# Designing a nanobody against a Deinococcus NTF2 family protein

A phenylalanine on a short helix near the C-terminus is the landmark of this site, with a leucine-bearing loop beside it. The target is a nuclear transport factor 2 family protein from Deinococcus, and the binder is a nanobody. Every structure and binding effect described here is a computed prediction, not a measurement.

Target sequence: MDPRETLELYYQYANSGQWMKWCDLFADDMVMDEQLAGHIEGGATLREMMQGGLGGYTEFQNQPRTLFVSGNEGAVVSHITGKTHLGEEIQCGVMNYFRFNDEGKIVYLANFHDSVPFKPLFDPNNKPAQSPAE

Starting nanobody: QVQLVESGGGLVQPGRSLRLSCAASGYTIRNPYVAWYRQAPGKQRELVASIYSDGSTDYADSVKGRFTISRDNGKNTVYLQMNSLKPEDTAVYYCNVIFLVYWGQGTQVTVSS

Backbone model:
């Protein structure tokens, strides 16, 4: 799969809540520098983290606006919209940088955005929709 | 399985200090957003302090200048240094990250003479 197809699926799976298929787009040895979740190493860790989806949202979309691919690198400017369990709206522009392996899987992702718009997610009364059992 | 454990609470007199710890186990995630919350008896849980992946911090107005959140990247532990404690700081204190849905048991802080 070429990198452009991987990135199209990245947003398609995210926007349809198919988070396990979204995780399958990453290499087993992937690294992610996510501004809220932190530095994540390994596809297995990513899958464990994503088993409950995006628990702080009742609605979530991450709409790609501009996509660039050059060789084994990519960049996407996108816009997140969402709603918390308390009904609060989230709106934020996001920039993602990607590197790919020869199979077109994501080996590195860094995202960049303002953290302030996401503060409603941290309200103690904002309960996730579903969580995995311990 | 990712778990966070709160510790460091106790009974102290007004004006004294405590340092709370939030220790992570069972994962290879470093520097997540972490927040401290507290819940006093009969009150709603409230956000007290947060630290972001880039090290920036936010505080509730009621604790600004008295509490400091910090992170030890080598130990994957977040601290809440609580100075100049007041009776109104009495609560169970909890830490959490964006991807954990359950609250732990917390650590009790009691400030009284």
């Amino acid at each position: 799969m070429d990198p452009r197809e991987t990135l199209e699926l990245y947003y398609q799976y995210a926007n349809s809540g198919q988070w396990m298929k979204w995780c399958d787009l990453f290499a087993d040895d992937m690294v992610m520098d996510e501004q809220l979740a932190g530095h994540i190493e390994g596809g297995a860790t990513l899958r464990e983290m994503m088993q409950g989806g995006l628990g702080g949202y009742t609605e979530f979309q991450n709409q790609p606006r501009t996509l660039f691919v050059s060789g084994n690198e990519g960049a996407v400017v996108s816009h997140i919209t969402g709603k918390t369990h308390l009904g609060e709206e989230i709106q934020c522009g996001v920039m993602n940088y990607f590197r790919f392996n020869d199979e077109g899987k994501i080996v590195y992702l860094a995202n960049f955005h303002d953290s302030v718009p996401f503060k409603p997610l941290f309200d103690p009364n904002n309960k996730p929709a579903q969580s995995p059992a311990e | 399985q990712v778990q966070l454990v709160e510790s460091g609470g106790g009974l102290v007199q007004p004006g004294r200090s405590l340092r709370l710890s939030c220790a992570a186990s069972g994962y290879t995630i470093r520097n997540p957003y972490v927040a401290w919350y507290r819940q006093a008896p009969g009150k709603q849980r409230e956000l007290v302090a947060s630290i972001y992946s880039d090290g920036s911090t936010d505080y509730a107005d009621s604790v600004k200048g008295r509490f400091t959140i910090s992170r030890d990247n080598g130990k994957n532990t977040v601290y809440l240094q609580m100075n100049s404690l007041k009776p109104e700081d009495t609560a169970v204190y909890y830490c959490n990250v964006i991807f954990l849905v359950y609250w732990g048991q917390g650590t009790q802080v009691t400030v009284s003479s």

Numbering is sequential along each chain, not an antibody scheme. The parent is the best design so far.

## The hydrophobic patches around target Met49 and Phe122

The first design is F99M, in CDR3, where Phe99 rests against the target's Ala37 and Met49. This variant is predicted to be a far weaker binder than the parent. No reliable pose emerges, suggesting that a flexible chain cannot replace the flat ring.

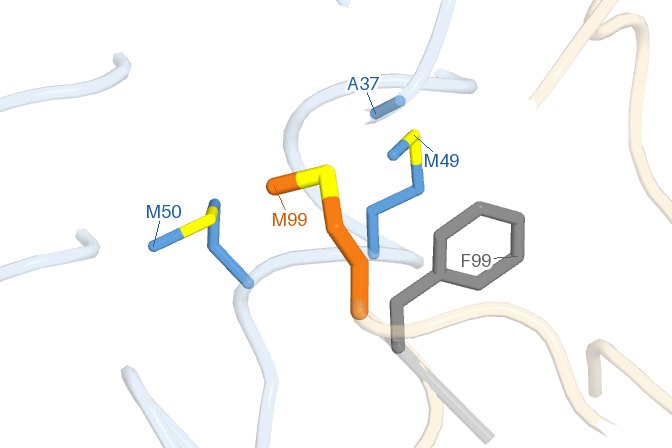
F99M beside Ala37, Met49 and Met50, with the old side chain gray, the new one orange and target residues blue. The close-ups each come from a single predicted structure, whose polar contacts are dashed; the text goes by what most predictions agree on, which may be fewer bonds.

Next come I29W and Y52H. In CDR1, Ile29 contacts target Ile40, Thr45 and Met49; in CDR2, Tyr52 contacts target Leu36, Ser115 and Phe122. Incorporating both is expected to reduce affinity sharply. The complex becomes uncertain; tryptophan may be too bulky, but either mutation could be responsible.

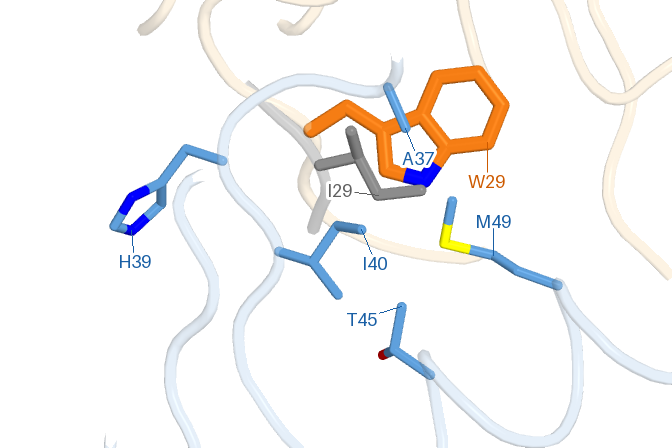
I29W near target Ile40, Thr45 and Met49.

I29F alters the same isoleucine, alongside L100P at a CDR3 leucine with no lasting target contact. The predicted outcome is a steep decline, without a dependable pose. The ring may crowd the interface, or proline may distort CDR3.

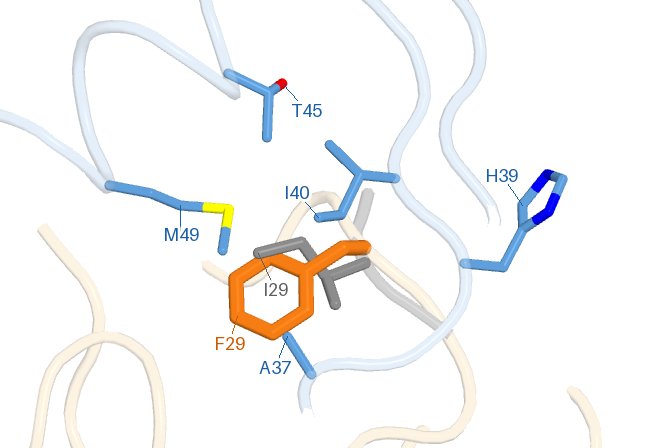
I29F near target Ile40, Thr45 and Met49.

Y52T and I98W replace Tyr52 and its fellow Leu36 contact, Ile98, which also meets target Leu121 and Phe122. This variant should bind about as well as the parent, which stays. Thr52 only grazes target Ser115, while Trp98 lies against Leu36, Leu54 and Phe122, perhaps offsetting the lost tyrosine.

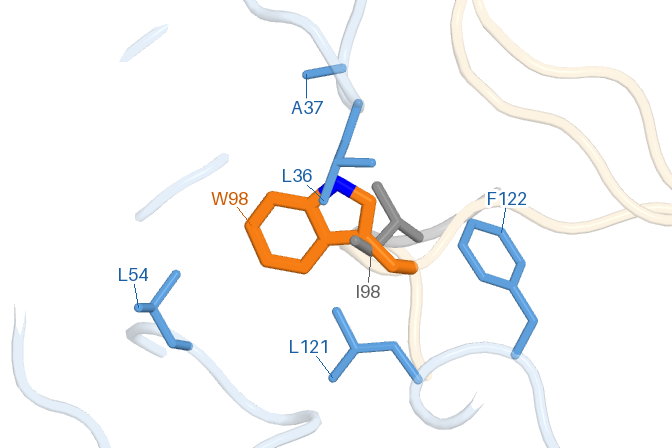
I98W among target Leu36, Leu54, Leu121 and Phe122.

Y33H changes a CDR1 tyrosine that forms a backbone hydrogen bond with target Leu36 and presses against both Leu36 and Phe122. For predicted binding, it is highly detrimental. No convincing pose remains, probably because the smaller, more polar ring covers this greasy surface poorly.

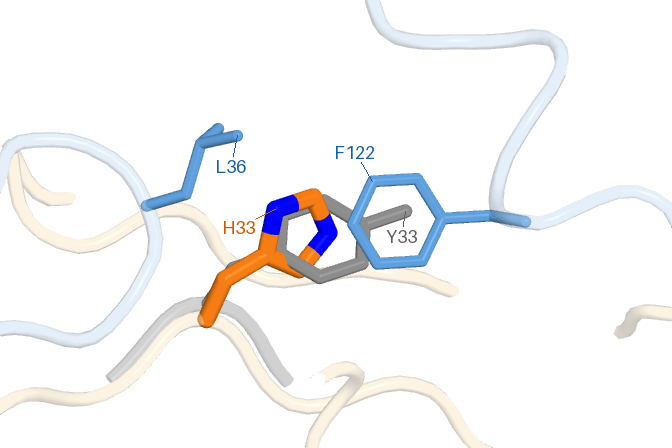
Y33H beside target Leu36 and Phe122.

Y33N revisits that tyrosine, while D58T removes CDR2's salt bridge to target Lys119. The pair greatly weakens modelled binding and leaves the pose unresolved. That fits a need for tyrosine at 33, though the lost charge may contribute.

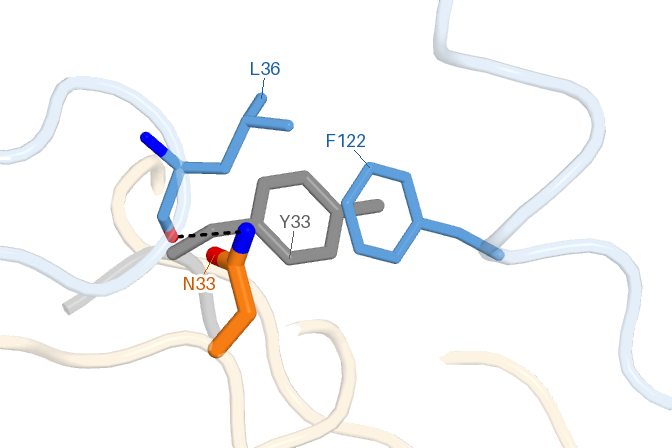
Y33N beside target Leu36 and Phe122.

I98T puts a hydroxyl where isoleucine meets target Leu36, Leu121 and Phe122. The variant is computed to be a much weaker binder, with no trustworthy pose. Burying a polar group among these side chains is probably costly.

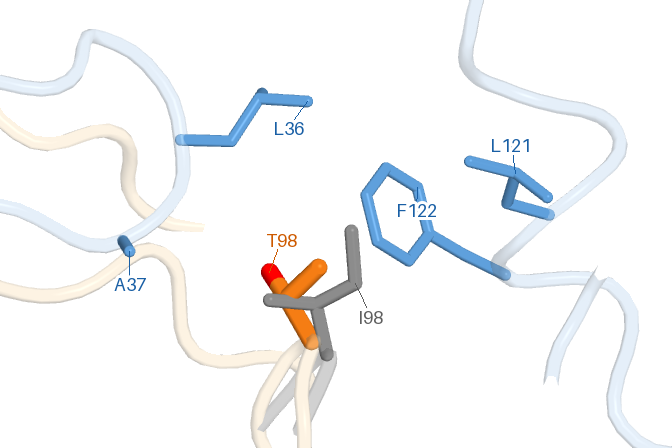
I98T among target Leu36, Leu121 and Phe122.

## The target's Asp33–Glu41 edge and C-terminal tail

S53K replaces a CDR2 serine that touches target Gln35 and hydrogen-bonds to its backbone. Incorporating it is predicted to boost affinity, and it becomes the parent. Lys53 forms a salt bridge with target Asp33, so a long, positive side chain seems to suit this acidic edge. Binder Asn96 and Val97 also gain contacts with target Lys127.

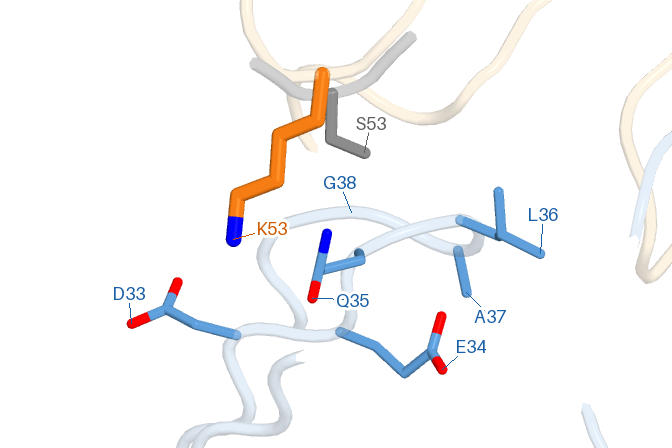
S53K near target Asp33, Glu34 and Gln35.

The next design combines R30S, Y52K, V101N and Y102W. Arg30 hydrogen-bonds to target His39 through backbone and side chain, packs against it, and forms a salt bridge with Glu41. Tyr52 now rests on target Ser115, Val101 on Pro128, and Tyr102 on Ser131 and Pro132. The computed outcome is a large decline. The pose shifts, Ser30 keeps only the backbone bond, and Trp102 hardly reaches Pro132. Lys52 bonds to Ser115 and Asn101 to the Asn126 backbone, apparently without making up the losses.

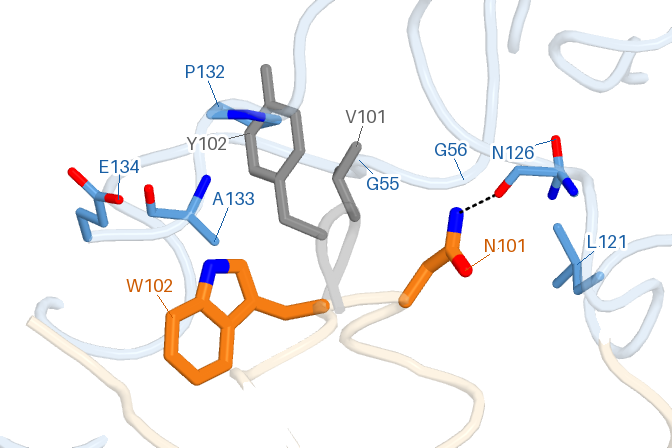
V101N and Y102W near target Gly55, Gly56, Asn126 and Pro132, with the old binder laid onto the new pose.

I29A, R30Q, Y52I and Y102N follow, changing the residues that meet target Thr45 and Met49, His39 and Glu41, Ser115, and the tail, respectively. This variant should bind far less tightly than the parent. In a shifted pose, Ala29 makes only glancing contacts, Gln30 holds His39 without the salt bridge, and Ile52 and Asn102 lose steady contact. The losses may well add up.

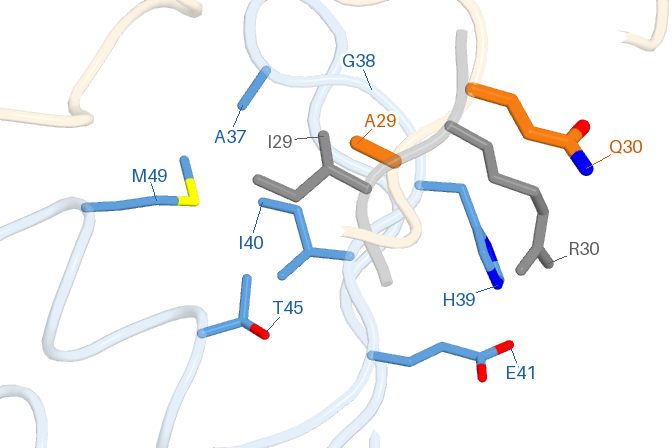
I29A and R30Q near target His39, Glu41, Thr45 and Met49.

R30K, Y52K, K53S and V101L alter the contacts with target His39 and Glu41, Ser115, Asp33 and Pro128. Together they are strongly detrimental to predicted binding, and no firm pose is found. Undoing Lys53 plausibly hurts, but the others may too.

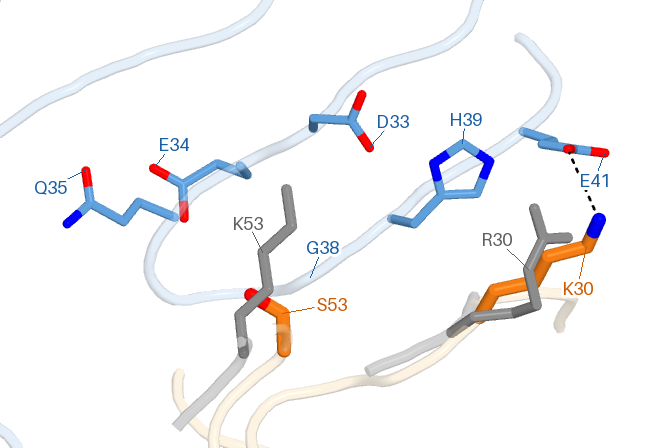
R30K and K53S near target Asp33, His39 and Glu41.

## Around target Leu36, Ala37 and Pro128

Y52D and I98V shrink the residues lying against target Ser115 and against Leu36 and Phe122. The pair improves modelled binding, and both are carried forward. Asp52 just brushes Ser115, and Val98 settles against Leu121. Binder Tyr33 gains Ser115, Tyr37 packs against Phe122, and Asp54 hydrogen-bonds to Gln35. Smaller residues may let their neighbours fit closer, though neither mutation is tested alone.

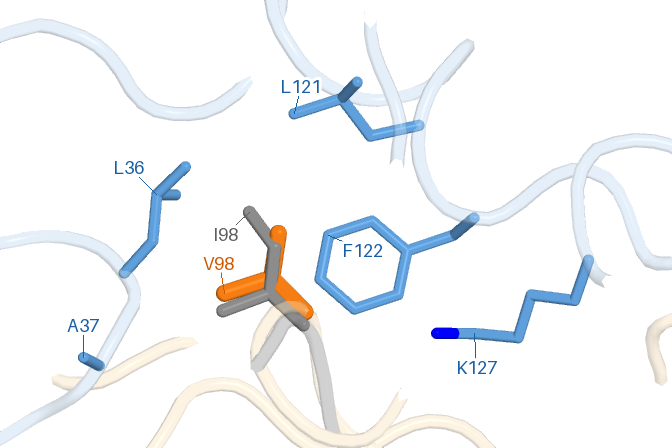
I98V among target Leu36, Leu121 and Phe122.

Y27F changes a CDR1 tyrosine with no steady target contact, and V101M changes the valine on target Pro128. This variant is a far weaker binder by prediction. Its pose is unreliable, and the parent's contacts do not explain why.

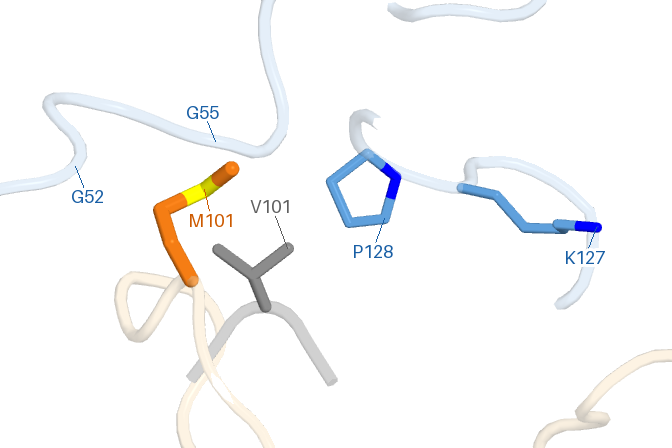
V101M near target Gly55, Lys127 and Pro128.

P32A replaces the CDR1 proline resting on target Ala37. Incorporating it is expected to reduce affinity. Ala32 only skims Leu36, Ala37 and Gly38, and binder Thr28 loses its hold on target Glu41 and Thr45. In this parent, proline may help shape the loop.

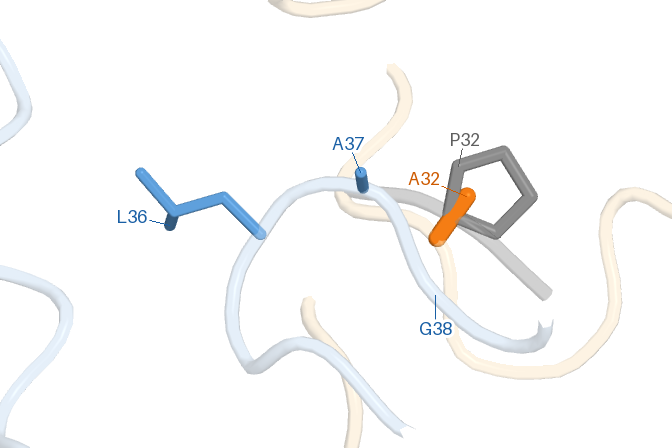
P32A beside target Leu36, Ala37 and Gly38.

R30Y, P32F, K53H and Y102S come together. Arg30 holds target His39 and Glu41, Pro32 meets Ala37, Lys53 now lies along Glu34 and Gln35, and Tyr102 covers Pro128, Ser131 and Pro132. The predicted outcome is a severe decline. With no credible pose, blame cannot be assigned, although larger rings could crowd CDR1.

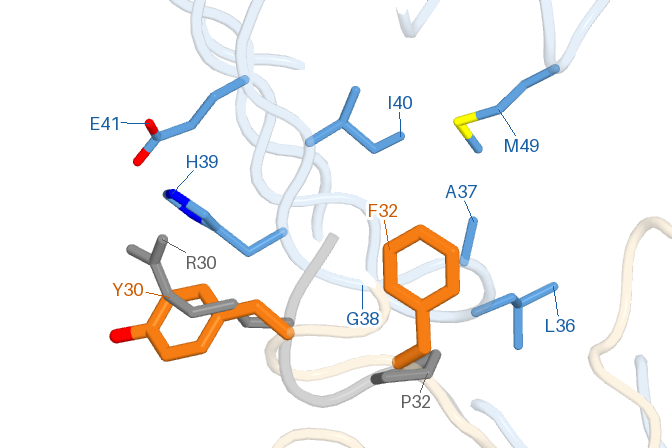
P32F and R30Y near target Ala37, His39 and Glu41.

Another design joins Y27F, N31D, P32A and V101M. Tyr27 has no stable contact, Asn31 grazes target Gly38, Pro32 meets Ala37, and Val101 meets Pro128. This variant should bind more tightly than the parent, and it takes over. Met101 spans target Gly55, Gly56, Lys127 and Pro128, while Phe27, Asp31 and Ala32 touch only lightly. Binder Thr28 trades Glu41 and Thr45 for His39. The other three mutations fared worse in earlier designs without N31D, so the gain seems to depend on the combination; Asp31's faint contact does not explain it.

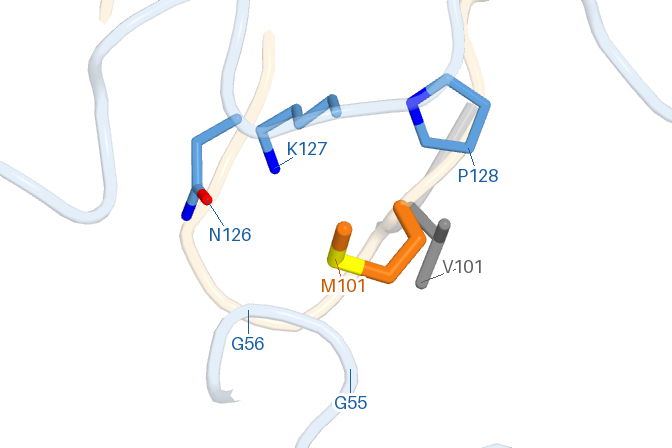
V101M near target Gly55, Gly56, Lys127 and Pro128.

## The whole interface

That last design is the best overall, carrying Y27F, N31D, P32A, Y52D, S53K, I98V and V101M. It is predicted to bind far better than the start, with a confidently modelled interface.

Final nanobody: QVQLVESGGGLVQPGRSLRLSCAASGFTIRDAYVAWYRQAPGKQRELVASIDKDGSTDYADSVKGRFTISRDNGKNTVYLQMNSLKPEDTAVYYCNVVFLMYWGQGTQVTVSS

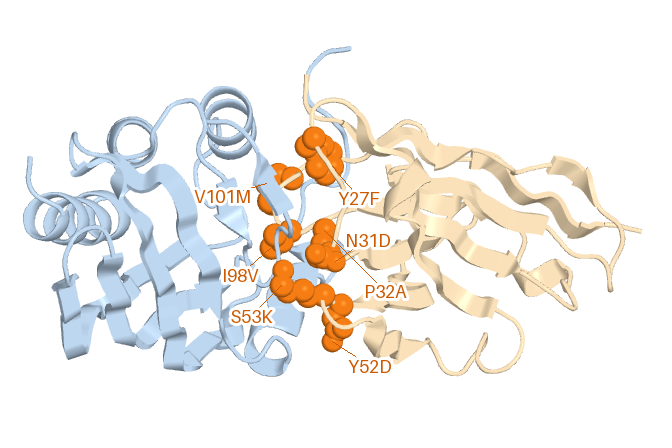
The final complex, with the target pale blue, the binder pale orange and side chains that differ from the start as orange spheres.

The predictions favor a hydrophobic core: binder Tyr33 on target Leu36 and Phe122, a nonpolar residue at 98 beside it, and Phe99 on target Ala37 and Met49. Around this, they favor lysine at 53 near the acidic edge and, in the final combination, methionine at 101 reaching the tail. Position 52 need not be aromatic.

Binder Ile29, Arg30, Asp58 and Tyr102 are sensible to keep, though each was changed only alongside other mutations. Framework Tyr37, Arg45 and Trp103 hold target Pro124 and were never varied. The predictions argue against smaller polar residues at 33 or 98, methionine at 99, and judging CDR1 mutations apart from their neighbours.